# Fitting a Nanobody to a Charged Helical Surface

How do you grip a surface where small hydrophobic patches lie among glutamates and lysines? Covering the patches is favorable, but stripping water from the neighboring charges is costly unless they find new partners. That is our problem with this ADP-ribosyl cyclase/cyclic ADP-ribose hydrolase from Asteraceae.

Here is the target: MAFVMSFLSSSFSVPTKRCRYDVFLSFRGEDTRNNFVDHLYSALIQKGIHAFRDDKALDKGKRISPELLKAIEESRFVVVVFSKNYAHSTWCLDELVKIMECQNQVGQKVFPVFYHVDPSHVRGQKGDFDIAFQGHEKMFRGELNKVNNWRKALVAASDLSGWHVSVDNG

And here is the starting nanobody: DVQLVESGGGVVQPGGSLRLSCVASGYSSPYSTFGWYRQAPGKEREKVAHIFTSDKTYYADSAKGRFTISRDESKNTVYLQMNSLRPEDTAAYYCRAFDYQELTDYWGQGTLVTVSS

Here is the predicted structure of the unmutated complex.
Amino acid sequence: MAFVMSFLSSSFSVPTKRCRYDVFLSFRGEDTRNNFVDHLYSALIQKGIHAFRDDKALDKGKRISPELLKAIEESRFVVVVFSKNYAHSTWCLDELVKIMECQNQVGQKVFPVFYHVDPSHVRGQKGDFDIAFQGHEKMFRGELNKVNNWRKALVAASDLSGWHVSVDNG
Amino acid sequence: DVQLVESGGGVVQPGGSLRLSCVASGYSSPYSTFGWYRQAPGKEREKVAHIFTSDKTYYADSAKGRFTISRDESKNTVYLQMNSLRPEDTAAYYCRAFDYQELTDYWGQGTLVTVSS
Repeated sequence: MAFVMSFLSSSFSVPTKRCRYDVFLSFRGEDTRNNFVDHLYSALIQKGIHAFRDDKALDKGKRISPELLKAIEESRFVVVVFSKNYAHSTWCLDELVKIMECQNQVGQKVFPVFYHVDPSHVRGQKGDFDIAFQGHEKMFRGELNKVNNWRKALVAASDLSGWHVSVDNG
Repeated sequence: DVQLVESGGGVVQPGGSLRLSCVASGYSSPYSTFGWYRQAPGKEREKVAHIFTSDKTYYADSAKGRFTISRDESKNTVYLQMNSLRPEDTAAYYCRAFDYQELTDYWGQGTLVTVSS
């Protein structure tokens, strides 16, 4: 938390009028509500950093909205909070594909946070990520290109510099 | 399904200009982004320019200041204006669309640009 906040706060010392948001937060609300993401968002707002938090708390929609696509495009930085159930949400995975397309196309700054998950499990789709994709491969058998793009987005995001947040004895 | 047809390629002298067009059909405007790519003989396909759903644009370093991507939704057309052309711009140019609802890319068949004296 503190290191992420320190980095983001120092990065926004120079105002810009070209971006509607300073930070876009991608996260699974089920895993991060009332903890890491809520605290991060509140701290950003308190520092005057314009953050977009896609509050799809119930995760009911299956379709990424045009407004969400524009919010990603119009953000200076993106923070992706990977957590236990992140890949179970097709909405989070669709969002991640858009985020990684923006990173690939314009070099948008994307910062992965591995919140109580092993980065190698995200990259290799192991553990909870493997379980999620076993389900997706069954549910989306006629849409394997979609599933493949979800996997590619996870690999690409895992290769970026970011932070591992864990409950270590350290 | 998105269908893309490029046109406007040809032979031009160094320093000349060309305008490429990509007519798109079957796409949903708020869910699709477009880009231009090129591939010279023996080289990998490389990105030249991109236009997002918000109309923000991006250019590869080799294209900045010389090329302009734009679109006209009333004609379902994406353009690449290429100025100050150089022999190293010689390539097949391809239009790409990415549809965020289906998470699928679509490619045109390409149009050839040759820059030679």

Every structure and binding outcome here is a prediction, with no measurement behind it. Numbering runs sequentially along each chain rather than by an antibody scheme. Each step modifies the best design so far, the current lead.

## CDR3 and the flank of CDR2

Imagine the nanobody with methionine in place of Arg96 and asparagine in place of Gln101: it is predicted to associate less readily than the starting design. In CDR3, Arg96 forms a salt bridge with target Glu101, while Gln101 only grazes target Arg63 and Lys146. The variant has no reliable pose. Losing the bridge is a plausible cause, though the replacements are not separated.

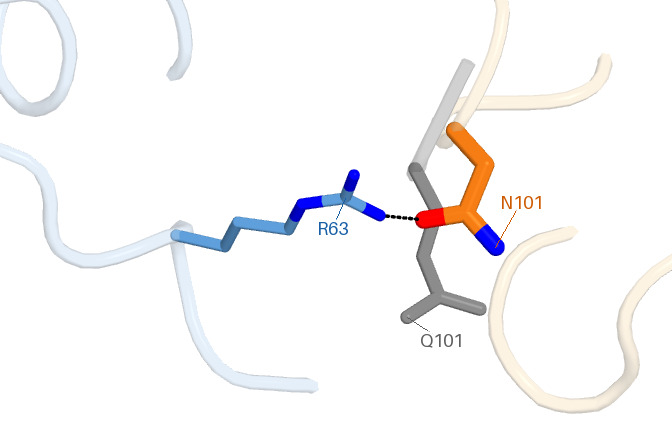
Asparagine (orange) in place of binder Gln101 (gray), with target Arg63 in blue. The close-ups each come from a single predicted structure, whose polar contacts are dashed; the text goes by what most predictions agree on, which may be fewer bonds.

Consider methionine in place of Lys56 and phenylalanine in place of Tyr100. Predicted affinity rises sharply, making this the current lead. In CDR2, position 56 trades a hydrogen bond to the backbone of target Glu73 for packing against Lys17 and Glu74. The CDR3 ring, now without its hydroxyl, keeps target Leu69, Lys98 and Glu101 and adds Val97. Either nonpolar replacement may help, despite a lost hydrogen bond from binder Lys47 to the backbone of target Gln105.

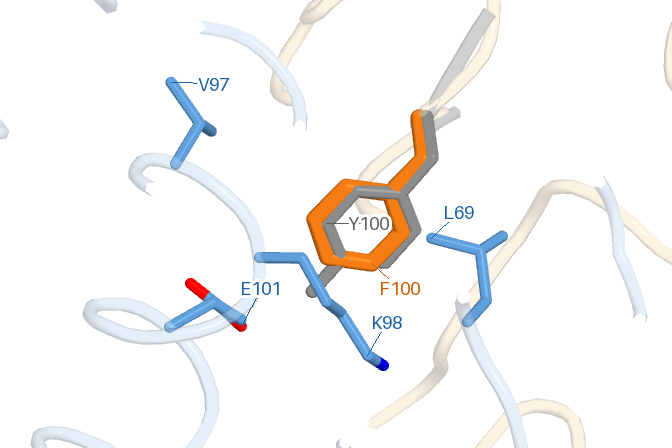
Phenylalanine in place of Tyr100, with target Leu69, Val97, Lys98 and Glu101.

So here's the deal with arginine in place of Thr57: it is expected to bind worse. This CDR2 threonine only brushes target Thr16, and arginine finds no lasting partner, so the contacts leave the loss unexplained.

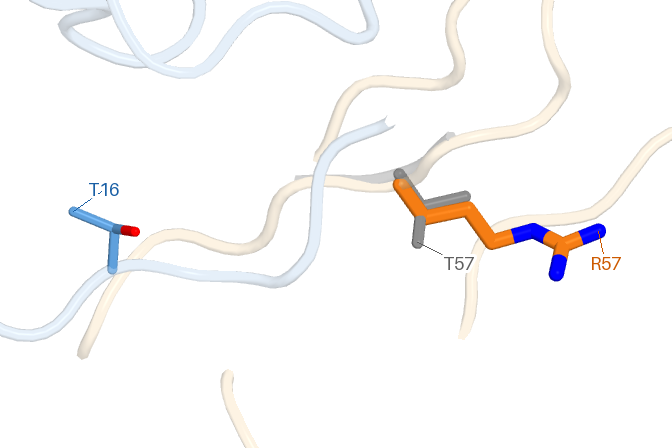
Arginine in place of Thr57, with target Thr16.

Now take phenylalanine in place of Tyr58 and isoleucine in place of Leu103, a variant predicted to associate less readily than the current lead. Both rings at 58 rest on target Val106. Leu103 lies against target Val97, Lys146 and Trp150; isoleucine gives up Trp150 and adds packing against Asp94 and Asn149. Binder Gln101 also loses its backbone hydrogen bond to target Lys146. Altered branching may shift CDR3, but the missing hydroxyl could matter too.

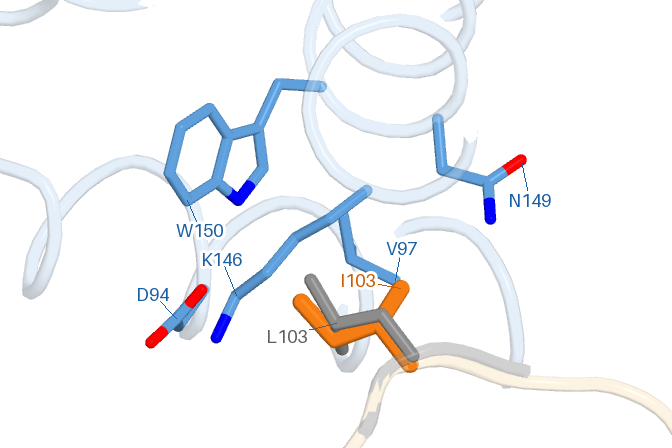
Isoleucine in place of Leu103, with target Asp94, Val97, Lys146, Asn149 and Trp150.

Consider proline in place of Thr57 and leucine in place of Arg96. Computed affinity falls steeply, and no dependable pose emerges. Leucine, like methionine, cannot form the salt bridge to target Glu101, while proline may strain the CDR2 backbone. Either could be responsible.

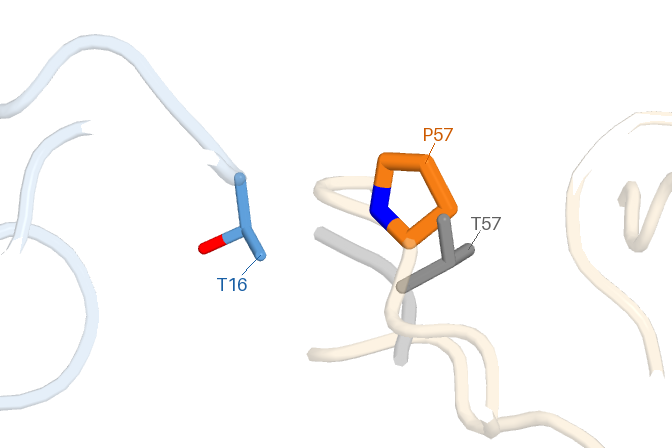
Proline in place of Thr57, with target Thr16.

## Hydrophobic patches and their charged neighbors

Here's the deal with arginine in place of Tyr31 and isoleucine in place of Phe52: predicted binding is far worse. Tyr31, in CDR1, covers target Pro66, and Phe52, in CDR2, spans target Glu73, Cys102 and Val106. The variant cannot be placed with confidence, perhaps because two broad packing surfaces disappear together.

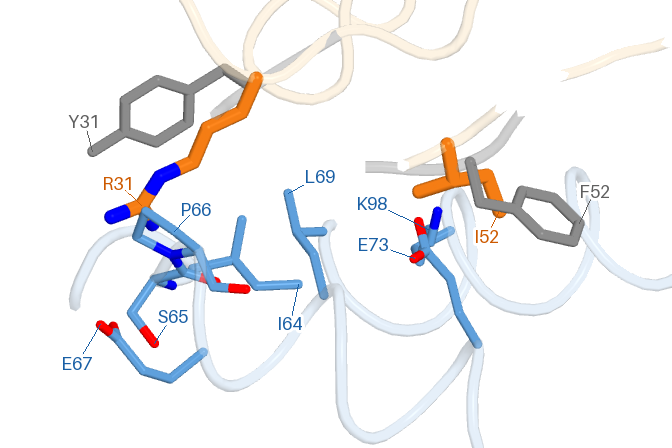
Arginine and isoleucine in place of Tyr31 and Phe52, laid onto the earlier pose, with target Pro66, Leu69, Glu73 and Lys98.

Imagine aspartate in place of Leu103, a variant expected to associate far less readily than the current lead. No convincing pose remains. Leucine nestles against target Val97, Lys146 and Trp150, and a short, charged carboxylate probably cannot replace that packing, even with a lysine nearby.

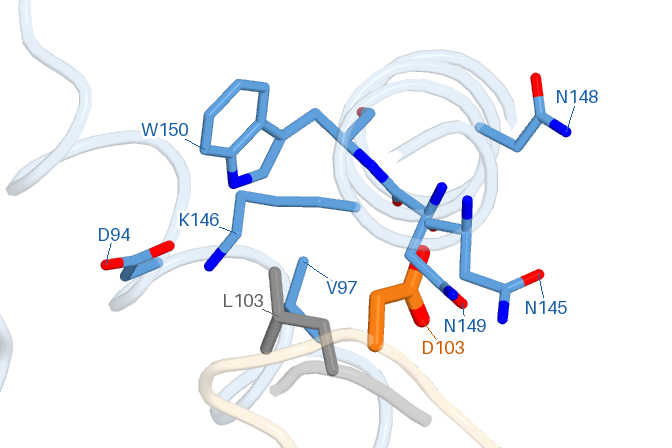
Aspartate in place of Leu103, laid onto the earlier pose, with target Asp94, Val97, Lys146 and Trp150.

Consider aspartate in place of Thr33. Predicted affinity rises, and we carry this replacement forward. The CDR1 threonine hardly reaches target Glu101, whereas aspartate forms a salt bridge with target Lys98, and binder Phe98 gains contact with target Glu101. Those gains apparently outweigh having the target's negative Glu73 close to the new carboxylate.

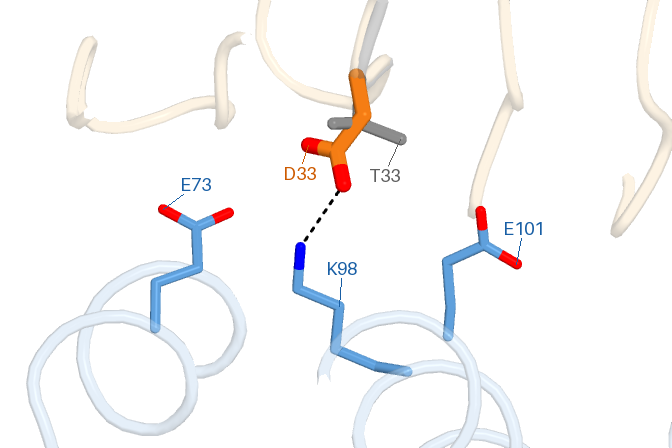
Aspartate in place of Thr33, with target Glu73, Lys98 and Glu101.

Here's the story with phenylalanine in place of Tyr58 and tryptophan in place of Phe100: modelled binding is far worse. Position 58 keeps target Val106. Tryptophan meets target Leu69, Val97, Lys98 and Glu101, much as phenylalanine does, but binder Phe98 loses target Glu101. The larger ring may crowd its neighbor, although we cannot separate that from the change at 58.

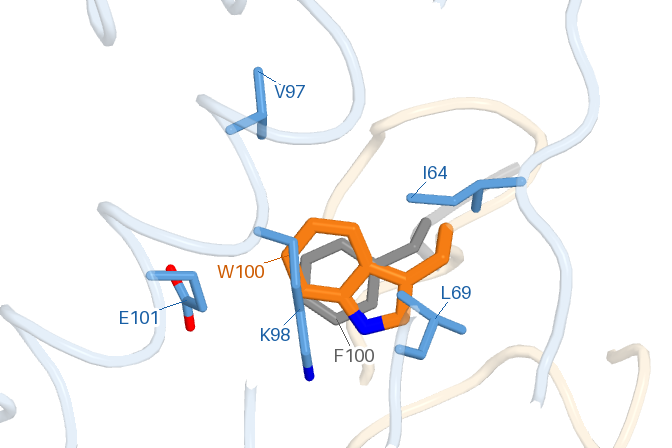
Tryptophan in place of Phe100, with target Ile64, Leu69, Val97, Lys98 and Glu101.

## Around the target's Glu73

Now take leucine in place of Phe52 and valine in place of Glu102, a variant predicted to associate more readily. It becomes the current lead. Leucine keeps target Glu73 and Val106 while releasing Cys102, and binder Met56 gains target Glu73. In CDR3, valine only skims target Asn145 but removes a negative charge near target Glu143. Relief of that repulsion could explain the gain, as could CDR2 repacking, even though binder Gln101 loses its backbone hydrogen bond to target Lys146.

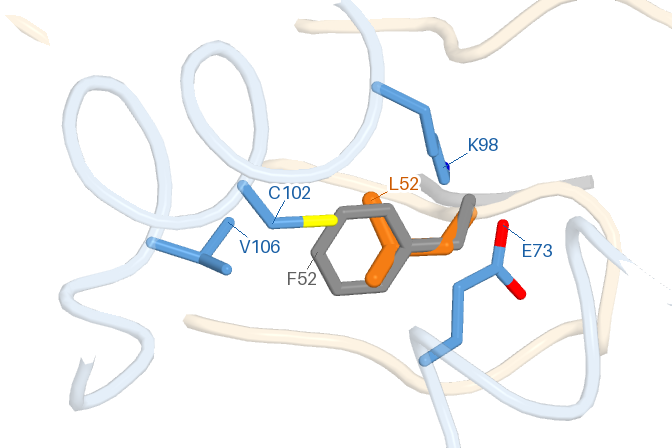
Leucine in place of Phe52, with target Glu73, Lys98, Cys102 and Val106.

Consider tyrosine in place of Asp55. Expected affinity drops sharply, with no trustworthy pose. Asp55 hydrogen-bonds to target Arg18 through its backbone, which tyrosine could also do, so that contact alone is no explanation. Perhaps aspartate supports the shape of the CDR2 turn.

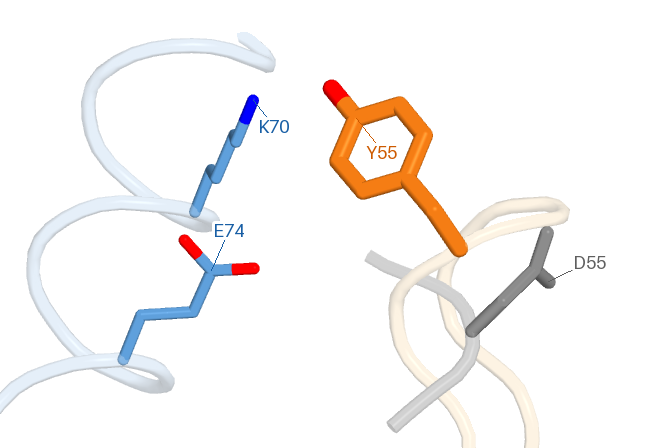
Tyrosine in place of Asp55, with target Lys70 and Glu74.

So here's the deal with valine in place of Thr53: it is predicted to bind about the same, and threonine stays. Exchanging hydroxyl for methyl removes a side-chain hydrogen bond to target Glu73, preserves the backbone one, and adds packing against target Leu69 and Lys70. The trade seems to balance.

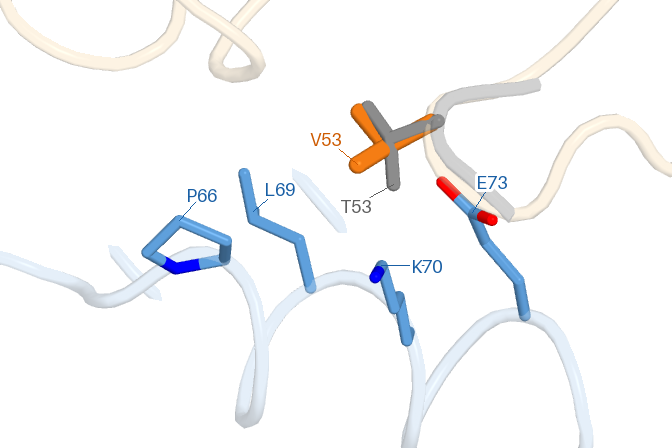
Valine in place of Thr53, with target Pro66, Leu69, Lys70 and Glu73.

Imagine tyrosine in place of Pro30 and tryptophan in place of Met56, a variant computed to associate far less readily than the current lead. In CDR1, proline sits against target Pro66, while tyrosine merely grazes it and Leu69. Tryptophan keeps target Glu74 and reaches Lys17 and Cys19 but leaves Glu73, and binder Ser54 loses target Lys70. Added bulk at either position may unseat the loops.

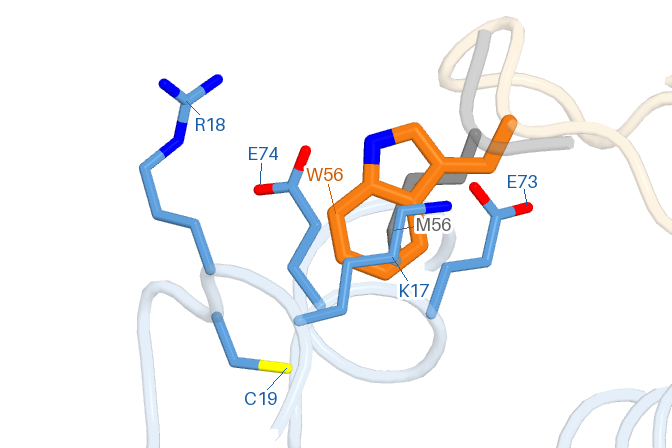
Tryptophan in place of Met56, with target Lys17, Cys19, Glu73 and Glu74.

## Around the target's Val97 and Val106

Consider arginine in place of both Phe100 and Leu103. Predicted affinity is greatly lowered, and the pose becomes uncertain. Both original side chains cover target Val97, with Phe100 also reaching target Leu69 and Leu103 reaching target Trp150. Burying charges there is probably costly, though this step cannot apportion the loss.

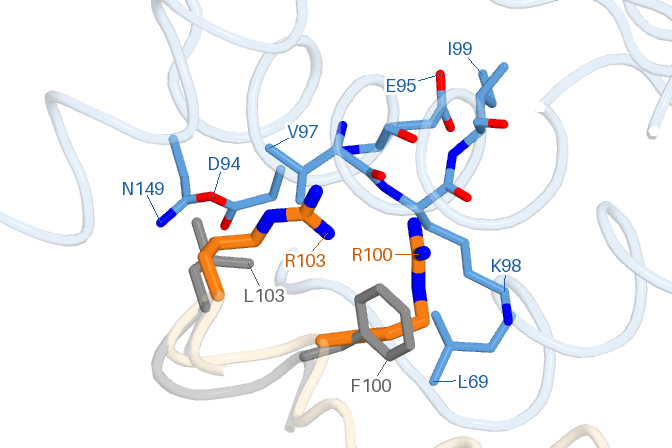
Arginines in place of Phe100 and Leu103, laid onto the earlier pose, with target Leu69, Asp94, Val97 and Lys98.

Here's the story with serine in place of Phe98: it is expected to bind worse. The CDR3 ring covers target Val97 and Glu101, whereas serine scarcely reaches the glutamate. Binder Tyr31 picks up target Leu69, and binder Ser54 gains packing against target Glu73 as Met56 loses it. That shuffle apparently cannot make up for the ring.

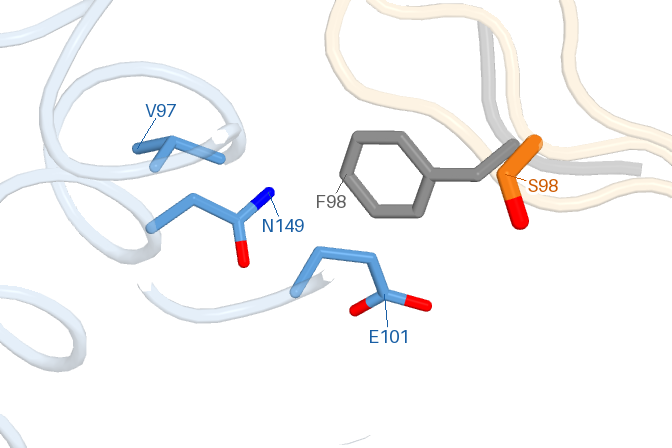
Serine in place of Phe98, with target Val97, Glu101 and Asn149.

Now take tryptophan in place of Thr57 and isoleucine in place of Tyr58, a variant predicted to associate far less readily than the current lead. Thr57 has no stable partner here, while Tyr58 leans on target Val106. Without a reliable pose, we can only suspect lost aromatic packing or a distorted CDR2.

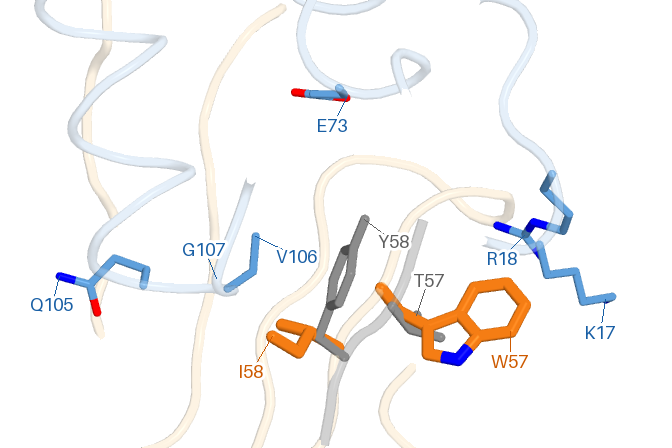
Tryptophan and isoleucine in place of Thr57 and Tyr58, laid onto the earlier pose, with target Lys17, Arg18, Gln105 and Val106.

## The whole interface

The best design carries Asp33, Leu52, Met56, Phe100 and Val102, and is predicted to bind far better than the starting nanobody, with a confidently modelled interface.

Here is its sequence: DVQLVESGGGVVQPGGSLRLSCVASGYSSPYSDFGWYRQAPGKEREKVAHILTSDMTYYADSAKGRFTISRDESKNTVYLQMNSLRPEDTAAYYCRAFDFQVLTDYWGQGTLVTVSS

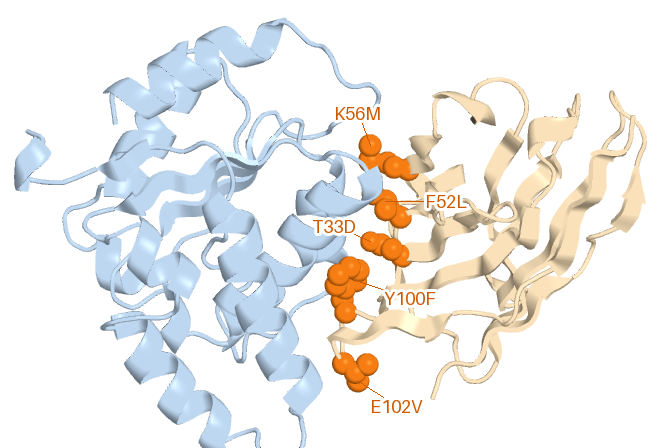
The final complex, with the target pale blue, the binder pale orange and the changed side chains as orange spheres.

What does this target want? The predictions favor a hydrophobic CDR3 cluster over target Val97, with phenylalanines at 98 and 100 and leucine at 103. Beside it they favor matched charges: binder Asp33 against target Lys98 and, less directly tested, binder Arg96 against target Glu101.

In CDR2, the favored design lays moderately sized nonpolar side chains at 52 and 56 against target Glu73, which also takes hydrogen bonds from binder Thr53 and Ser54, although valine serves about equally at 53. Binder Pro30 and Tyr31 cover target Pro66, and binder Tyr58 covers target Val106. Binder Tyr37, Lys47 and His50, never varied, hydrogen-bond to the target's Asn104 and Gln105 segment.

The predictions discourage putting charge into the hydrophobic cluster, shrinking binder Phe98, or adding bulk at 55 or 57. More tentatively, since the evidence comes from paired replacements, they also discourage tryptophan at 56 or 100 and an acid at 102 facing target Glu143.